Nanobody mutations at the surface of the toxin RelE

The surface covered by this nanobody (VHH) is a largely helical patch, bordered by strands and loops, on the addiction module toxin RelE from Bacillaceae. Structures and outcomes here are all computed, so anything said about binding is a prediction rather than a measurement.

Target sequence: MNMGNEFWHEEIINFDLTIIAAQIQDFDVFYDSFTDSINKAKQKPFRPGWDLRYDLKEWFEYKFFSMKDPSLKDKPDMRFVYYYDRDYKNIYILAVGWRNAKETRSSDEQQSIFYIASERLKNYNPGCWRKIR

Starting nanobody: QVQLQESGGGLVQPGGSLRLSCIASGRIDDILFVGWFRQVPGKERTFVSGISRSTDLLYYVNSVKGRFTISRDRAKNTVYLQMNSLKPEDTAVYYCAALTFETFKFYWGQGTQVTVSS

This is the structural model for those sequences.
Amino acid sequence: MNMGNEFWHEEIINFDLTIIAAQIQDFDVFYDSFTDSINKAKQKPFRPGWDLRYDLKEWFEYKFFSMKDPSLKDKPDMRFVYYYDRDYKNIYILAVGWRNAKETRSSDEQQSIFYIASERLKNYNPGCWRKIR
Amino acid sequence: QVQLQESGGGLVQPGGSLRLSCIASGRIDDILFVGWFRQVPGKERTFVSGISRSTDLLYYVNSVKGRFTISRDRAKNTVYLQMNSLKPEDTAVYYCAALTFETFKFYWGQGTQVTVSS
């Protein structure tokens, strides 16, 4: 069986996860949800309406919850931006974070995940990919 | 595989200062992020301050900005939390925690009590 690879942009490790660790109620719950969602994206990578436009054309968003037991009225608060290579079955995770820009009381305001993702493509470096699994 | 030991807690009057220390041992090269969290009895742990090992970026919850300062001493594998202008609301058990690369899970210290009271 030919199994594809999972790559993360290096800034996920350097920035996205540390920002999330600093703001989220329960990081372990977030992380389990994030990894489960990546696995679901691998199984069904081309979901109608989750394809992105403009600077992120050909990339997809995946919508997921950061909390364990969301209420029936809650909407997914988190996104990751990804590309799926059907030929090699590789998934590339470009950014992970909140759908909307969030104001924090840190030294800098947090940008929306889509802005962060588009900036990473503008400054694209092929060496940015870290193989996770 | 990472062990954390907190120290520096105690009883202090409002407006006073304390300095917490968190000494890391074991597989310390695996650490991505060290954070301070606090917990009041009957409530969940909440984030206070953190430092990214790879970028040296500093993080603070808004309620402590300007009063608390996180720093580290790489030679001693120690992260400090300098707490100034302490308020009764800062009373809690303070935990040091490290997020590690290989597991992406937090390892926790035993906690140190901080009490701000007249």

Residues are numbered sequentially along each chain, not by an antibody scheme. Every mutation is in the binder, and each mutant is made from and compared with the incumbent, the best design so far.

1. How does F33I, in CDR1, fare? Result: The mutant scores far below the starting design, which remains the incumbent. The binder's Phe33 lies against the target's helical residues Thr18 and Ala21, whereas with isoleucine no reliable binding pose is predicted. A broad ring probably covers these small side chains in a way that a shorter, branched one cannot.

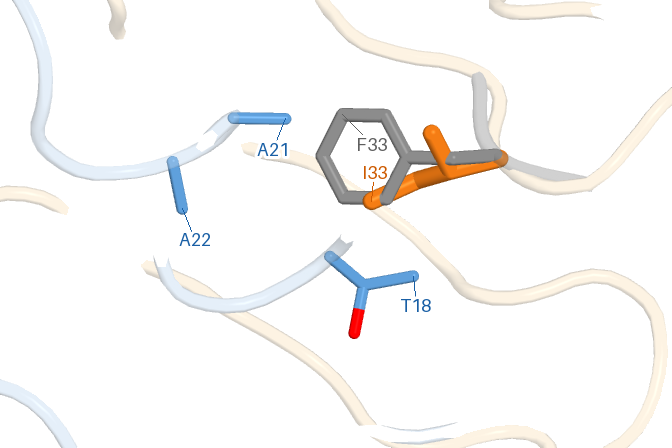
F33I, with the mutant laid onto the earlier pose, shows the old side chain in gray, the new one in orange and the target's Thr18, Ala21 and Ala22 in blue. Here and below, any dashes link polar atoms that lie close in one sampled model; the description keeps to bonds found in a majority of the models.

2. What does L32I do, one position earlier in CDR1? Result: It ranks better and becomes the incumbent. Leucine and isoleucine both rest against the target's Ile13, so the contacts do not explain the gain. The two are equally large and nonpolar, and branching nearer the backbone may simply fit better here.

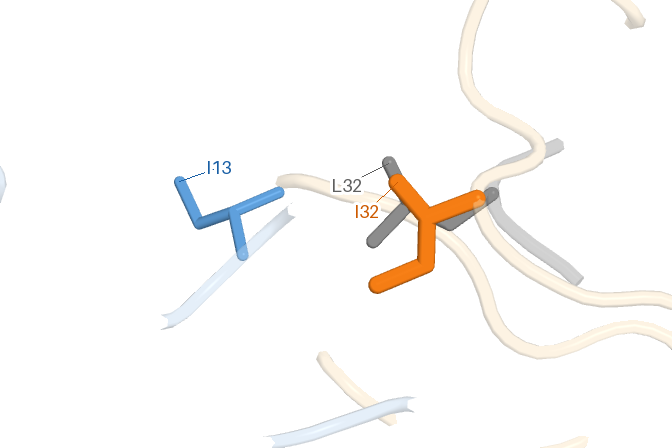
L32I is shown beside the target's Ile13.

3. What happens when S54Q/L99A changes CDR2 and CDR3 together? Result: The mutant ranks far worse and is dropped. The binder's Ser54 donates or accepts a hydrogen bond with the target's Asn14, which glutamine only touches. The binder's Leu99 meets the target's Phe27, but the small alanine lies by Thr18 instead, and the nanobody sits in a different pose. Losing a nonpolar support could explain the shift, though either mutation may contribute.

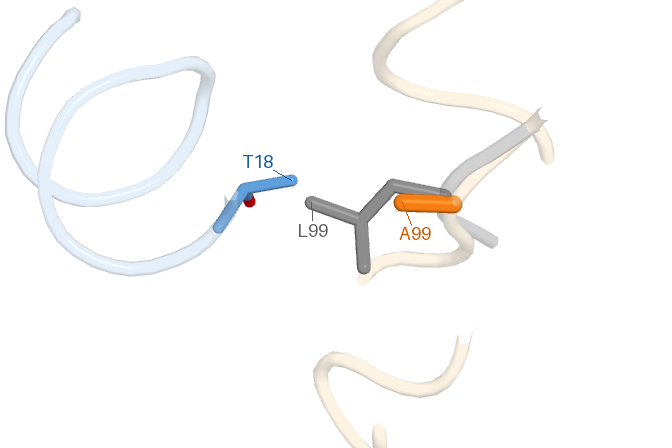
L99A is shown near the target's Thr18, with the old binder laid onto the mutant's pose.

4. How does the CDR2 pair S54T/Y59D compare? Result: It scores far below the incumbent and is discarded. In the incumbent, Ser54 hydrogen-bonds to the target's Asn14, while Tyr59 hydrogen-bonds to the target's Thr18 and covers Thr18, Ile19 and Ala22. The mutant has no dependable pose. Putting a short, charged aspartate over this mostly nonpolar patch is a plausible cause, but its effect cannot be separated from that of the threonine.

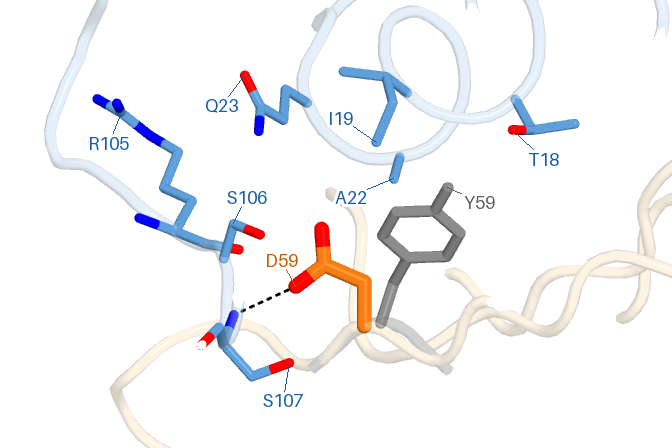
Y59D is shown with target residues including Thr18, Ile19, Ala22 and Arg105.

5. What comes of V34T/S52A, in CDR1 and CDR2? Result: This mutant ranks better, and both mutations are carried forward. Neither valine nor threonine at binder position 34 makes steady contact with the target. At binder position 52, alanine touches the target's Thr18 just as serine does, suggesting that the serine hydroxyl is dispensable. Elsewhere the binder's Phe104 loses a contact with the target's Ile13. These contacts neither explain the improvement nor show which mutation supplies it.

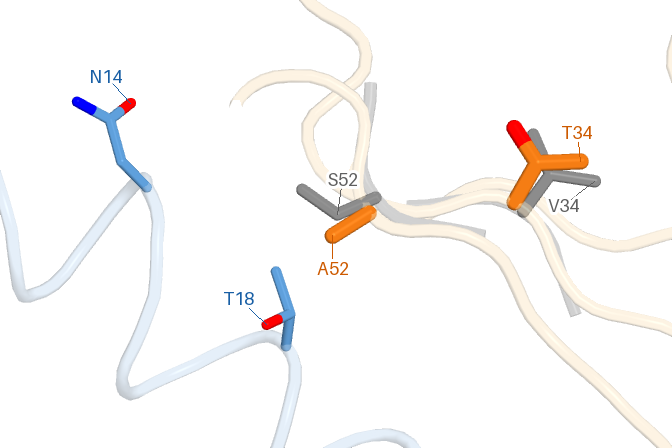
V34T/S52A is shown with the target's Asn14 and Thr18.

6. Where does I32L/Y59W, in CDR1 and CDR2, rank? Result: It falls far below the incumbent, which stays. The restored leucine still meets the target's Ile13. Tryptophan covers the target's Thr18, Ile19 and Ala22 and reaches Ser106, but lacks tyrosine's hydrogen bond to Thr18. The binder's Phe101 also loses touch with the target's Arg130. The larger ring may fit poorly, but this mutant also undoes the favorable L32I, so tryptophan cannot take all the blame.

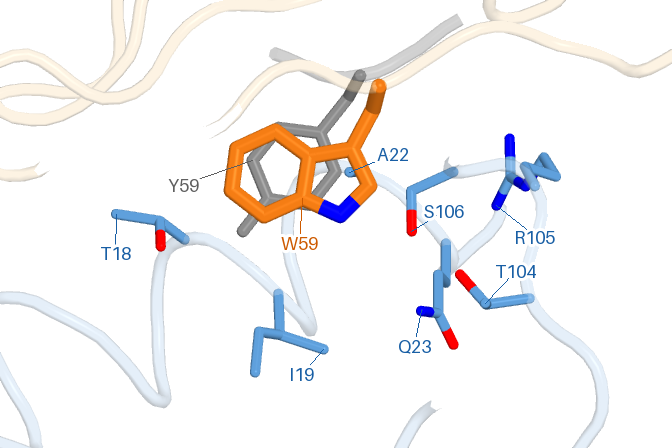
Y59W is shown with target residues including Thr18, Ile19, Ala22 and Ser106.

7. What is the effect of T100I/F101Y in CDR3? Result: The pair scores above the incumbent and replaces it. Binder position 100 has no steady target contact before or after. Phe101 touches the target's Ile13 and Arg130, while Tyr101 keeps only Ile13. The gain is not evident from the contacts. Isoleucine might help shape the loop, or tyrosine's hydroxyl might suit the edge of the interface, but neither is tested alone.

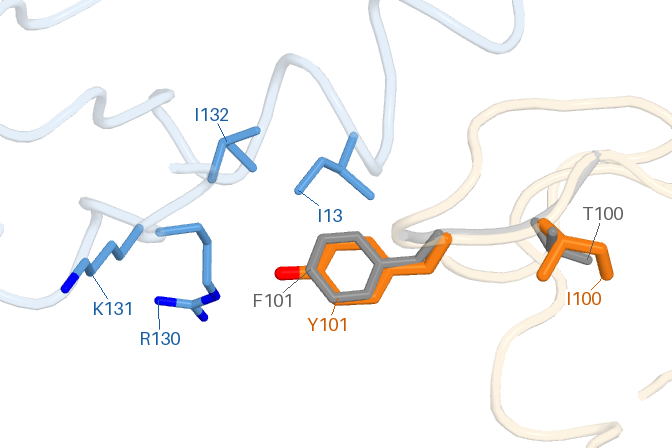
T100I/F101Y is shown with the target's Ile13, Arg130, Lys131 and Ile132.

8. How does S54Q/Y59L, in CDR2, perform? Result: It ranks worse and is not kept. Glutamine again touches the target's Asn14 without serine's hydrogen bond. The incumbent's Tyr59 now spans the target's Thr18, Ile19 and Ala22 plus the loop residues Arg105 and Ser106, and leucine retains only Ile19 and Ala22. The binder's Phe33 separates from the target's Ala22. The target's Arg105 loses both its contact with the binder's Phe47 and its backbone-to-backbone hydrogen bond with the binder's Tyr60. A new contact between the binder's Glu44 and the target's Gln25 apparently does not make up for these losses.

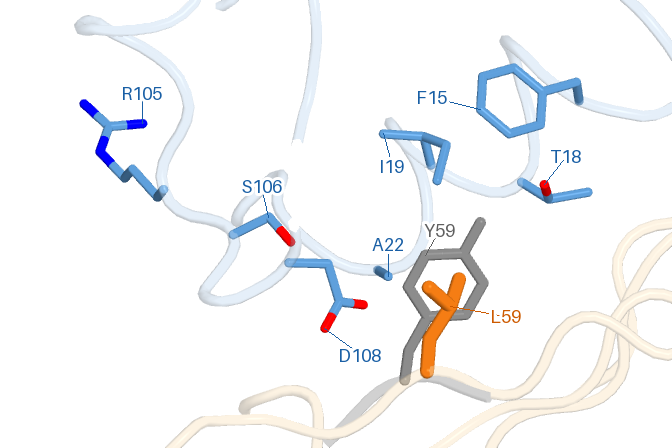
Y59L is shown with target residues including Thr18, Ile19, Ala22, Arg105 and Ser106.

9. What about Y59F on its own? Result: The mutant scores about level with the incumbent, so tyrosine stays. Without the hydroxyl, both the hydrogen bond and the contact with the target's Thr18 disappear. The ring still meets the target's Ile19, Ala22, Arg105 and Ser106, and the binder's Val61 gains a contact with Arg105. This suggests that the six-membered ring matters more than the hydrogen bond.

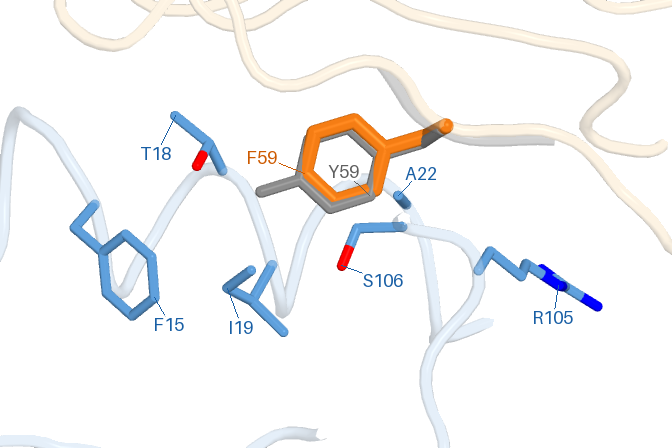
Y59F is shown with target residues including Thr18, Ile19, Ala22, Arg105 and Ser106.

10. How does F104L, in CDR3, turn out? Result: It ranks worse, and phenylalanine is retained. The binder's Phe104 sits among the target's Trp8, Leu17, Tyr31 and Ile132, a hydrophobic, partly aromatic cluster. Leucine keeps the first three but misses Ile132, and the binder's Tyr59 loses its close packing with the target's Thr18. Leucine has suitable nonpolar chemistry but probably fills this space less completely.

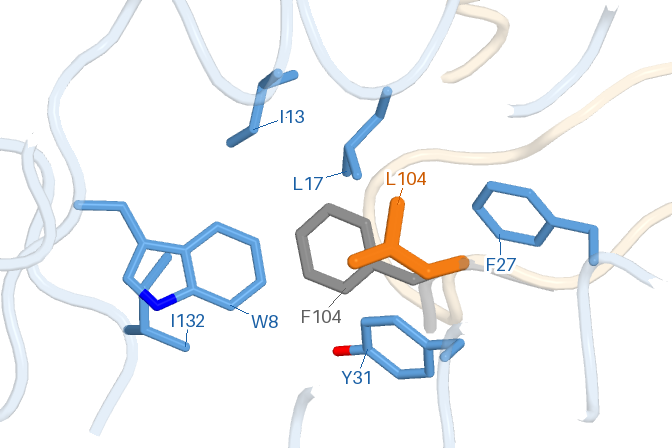
F104L is shown with target residues including Trp8, Leu17, Tyr31 and Ile132.

11. What does Y59S do in CDR2? Result: The mutant scores far below the incumbent and is set aside. Where tyrosine stretches from the target's helix to its loop, serine only grazes Ala22. The binder's Phe47 and Tyr60 again lose their links to the target's Arg105, although its Leu57 and Phe104 pick up the target's Ile19 and Ile13, respectively. Set beside Y59F, this indicates that a hydroxyl on a short side chain cannot replace the ring.

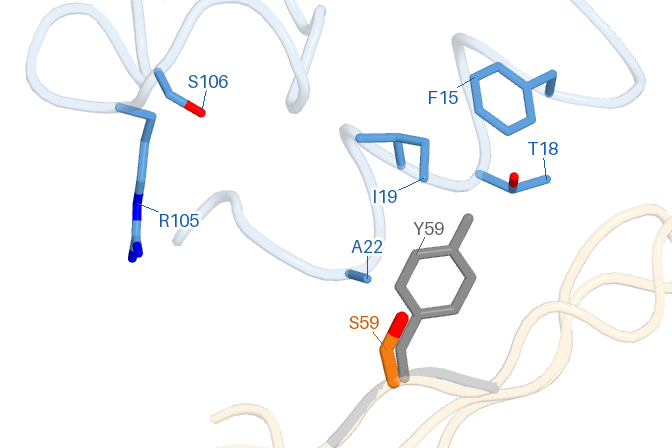
Y59S is shown with target residues including Thr18, Ile19, Ala22, Arg105 and Ser106.

12. How does the CDR3 pair L99V/F104Y rank? Result: It ranks far worse, leaving the incumbent in place. The pose changes, and Val99 lies by the target's Thr18 instead of Phe27, as Ala99 does in mutant 3. Tyr104 gives up the target's Trp8, Tyr31 and Ile132, touches Leu17, Thr18 and Phe27, and hydrogen-bonds to the backbone of Ile13. A hydroxyl may be unwelcome in the hydrophobic cluster, or valine may be too short to hold the original pose.

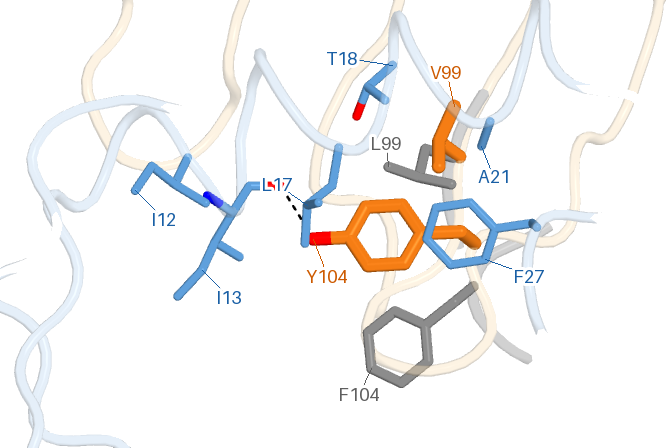
L99V/F104Y is shown with target residues including Ile13, Leu17, Thr18 and Phe27, with the old binder laid onto the mutant's pose.

13. What follows from I32M/S54D, in CDR1 and CDR2? Result: This mutant scores below the incumbent and is dropped. The longer, more flexible methionine keeps the target's Ile13 and adds Leu17. Aspartate loses serine's hydrogen bond to the target's Asn14 and hardly reaches that residue. The lost bond or the added charge may outweigh the extra contact, though methionine could also be a poorer fit.

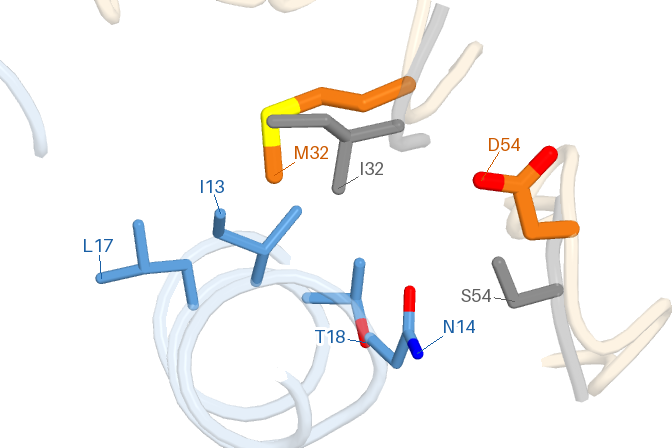
I32M/S54D is shown with the target's Ile13, Asn14, Leu17 and Thr18.

14. Where does A52L/Y101D, in CDR2 and CDR3, land? Result: It ranks far worse and is not adopted. The incumbent's Ala52 sits against the target's Thr18 and its Tyr101 against the target's Ile13, but the mutant cannot be placed reliably on the target. Leucine may crowd a tight spot, and aspartate replaces a ring with a charge beside a nonpolar residue. Either could disrupt the interface.

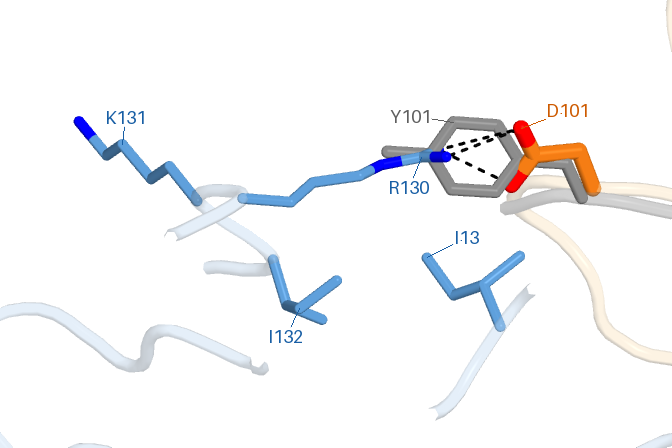
Y101D is shown with the target's Ile13, Arg130, Lys131 and Ile132.

15. How does S54G/F106Y, in CDR2 and CDR3, compare? Result: The mutant scores below the incumbent, which is retained. Glycine has no side chain to hydrogen-bond with the target's Asn14 and only brushes it. The binder's Phe106 rests against the target's Ala21 and Phe27, both of which tyrosine scarcely meets, perhaps because its hydroxyl is hard to accommodate. The backbone hydrogen bond from the binder's Arg45 to the target's Gln25 also disappears. Both mutations lose contact, so neither can be singled out.

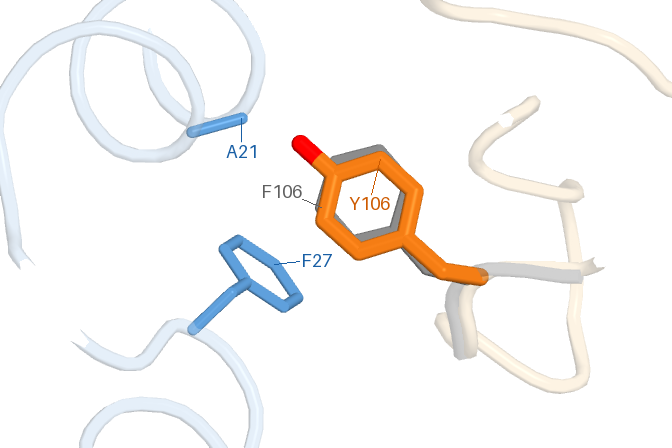
F106Y is shown with the target's Ala21 and Phe27.

The best design overall is mutant 7, which carries L32I/V34T/S52A/T100I/F101Y. It ranks far better than the starting nanobody, and its interface is predicted with confidence.

Final nanobody: QVQLQESGGGLVQPGGSLRLSCIASGRIDDIIFTGWFRQVPGKERTFVSGIARSTDLLYYVNSVKGRFTISRDRAKNTVYLQMNSLKPEDTAVYYCAALIYETFKFYWGQGTQVTVSS

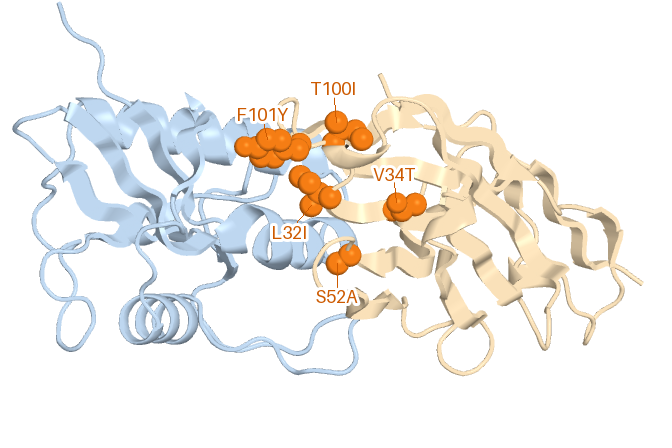
The whole final complex shows the target in pale blue and the binder in pale orange, with side chains that differ from the start as orange spheres.

For this target, the predictions favor aromatic rings laid over the helical face and its hydrophobic surroundings. Single mutations support phenylalanine at binder position 33, over the target's Thr18, Ala21 and Ala22, and at 104, among the target's Trp8, Leu17, Tyr31 and Ile132. They also support tyrosine or phenylalanine at 59, bridging the target's helix and its Arg105 loop, and isoleucine over leucine at 32, against the target's Ile13.

Paired mutations give weaker evidence for a small residue at binder position 52, serine at 54 to bond with the target's Asn14, an aromatic ring at 101 by the target's Ile13, and Leu99 and Phe106 against the target's Phe27. The binder's Thr34 and Ile100 accompany gains without making steady contact. In the final model the framework contributes too: the binder's Glu44 and Arg45 hydrogen-bond to the target's Gln25, and its Phe47 and Tyr60 engage the target's Arg105.

The predictions argue against swapping the key rings for smaller side chains. More tentatively, they disfavor shortening the binder's Leu99, enlarging positions 52 or 59, adding a hydroxyl at 104 or 106, and placing aspartate at 54, 59 or 101.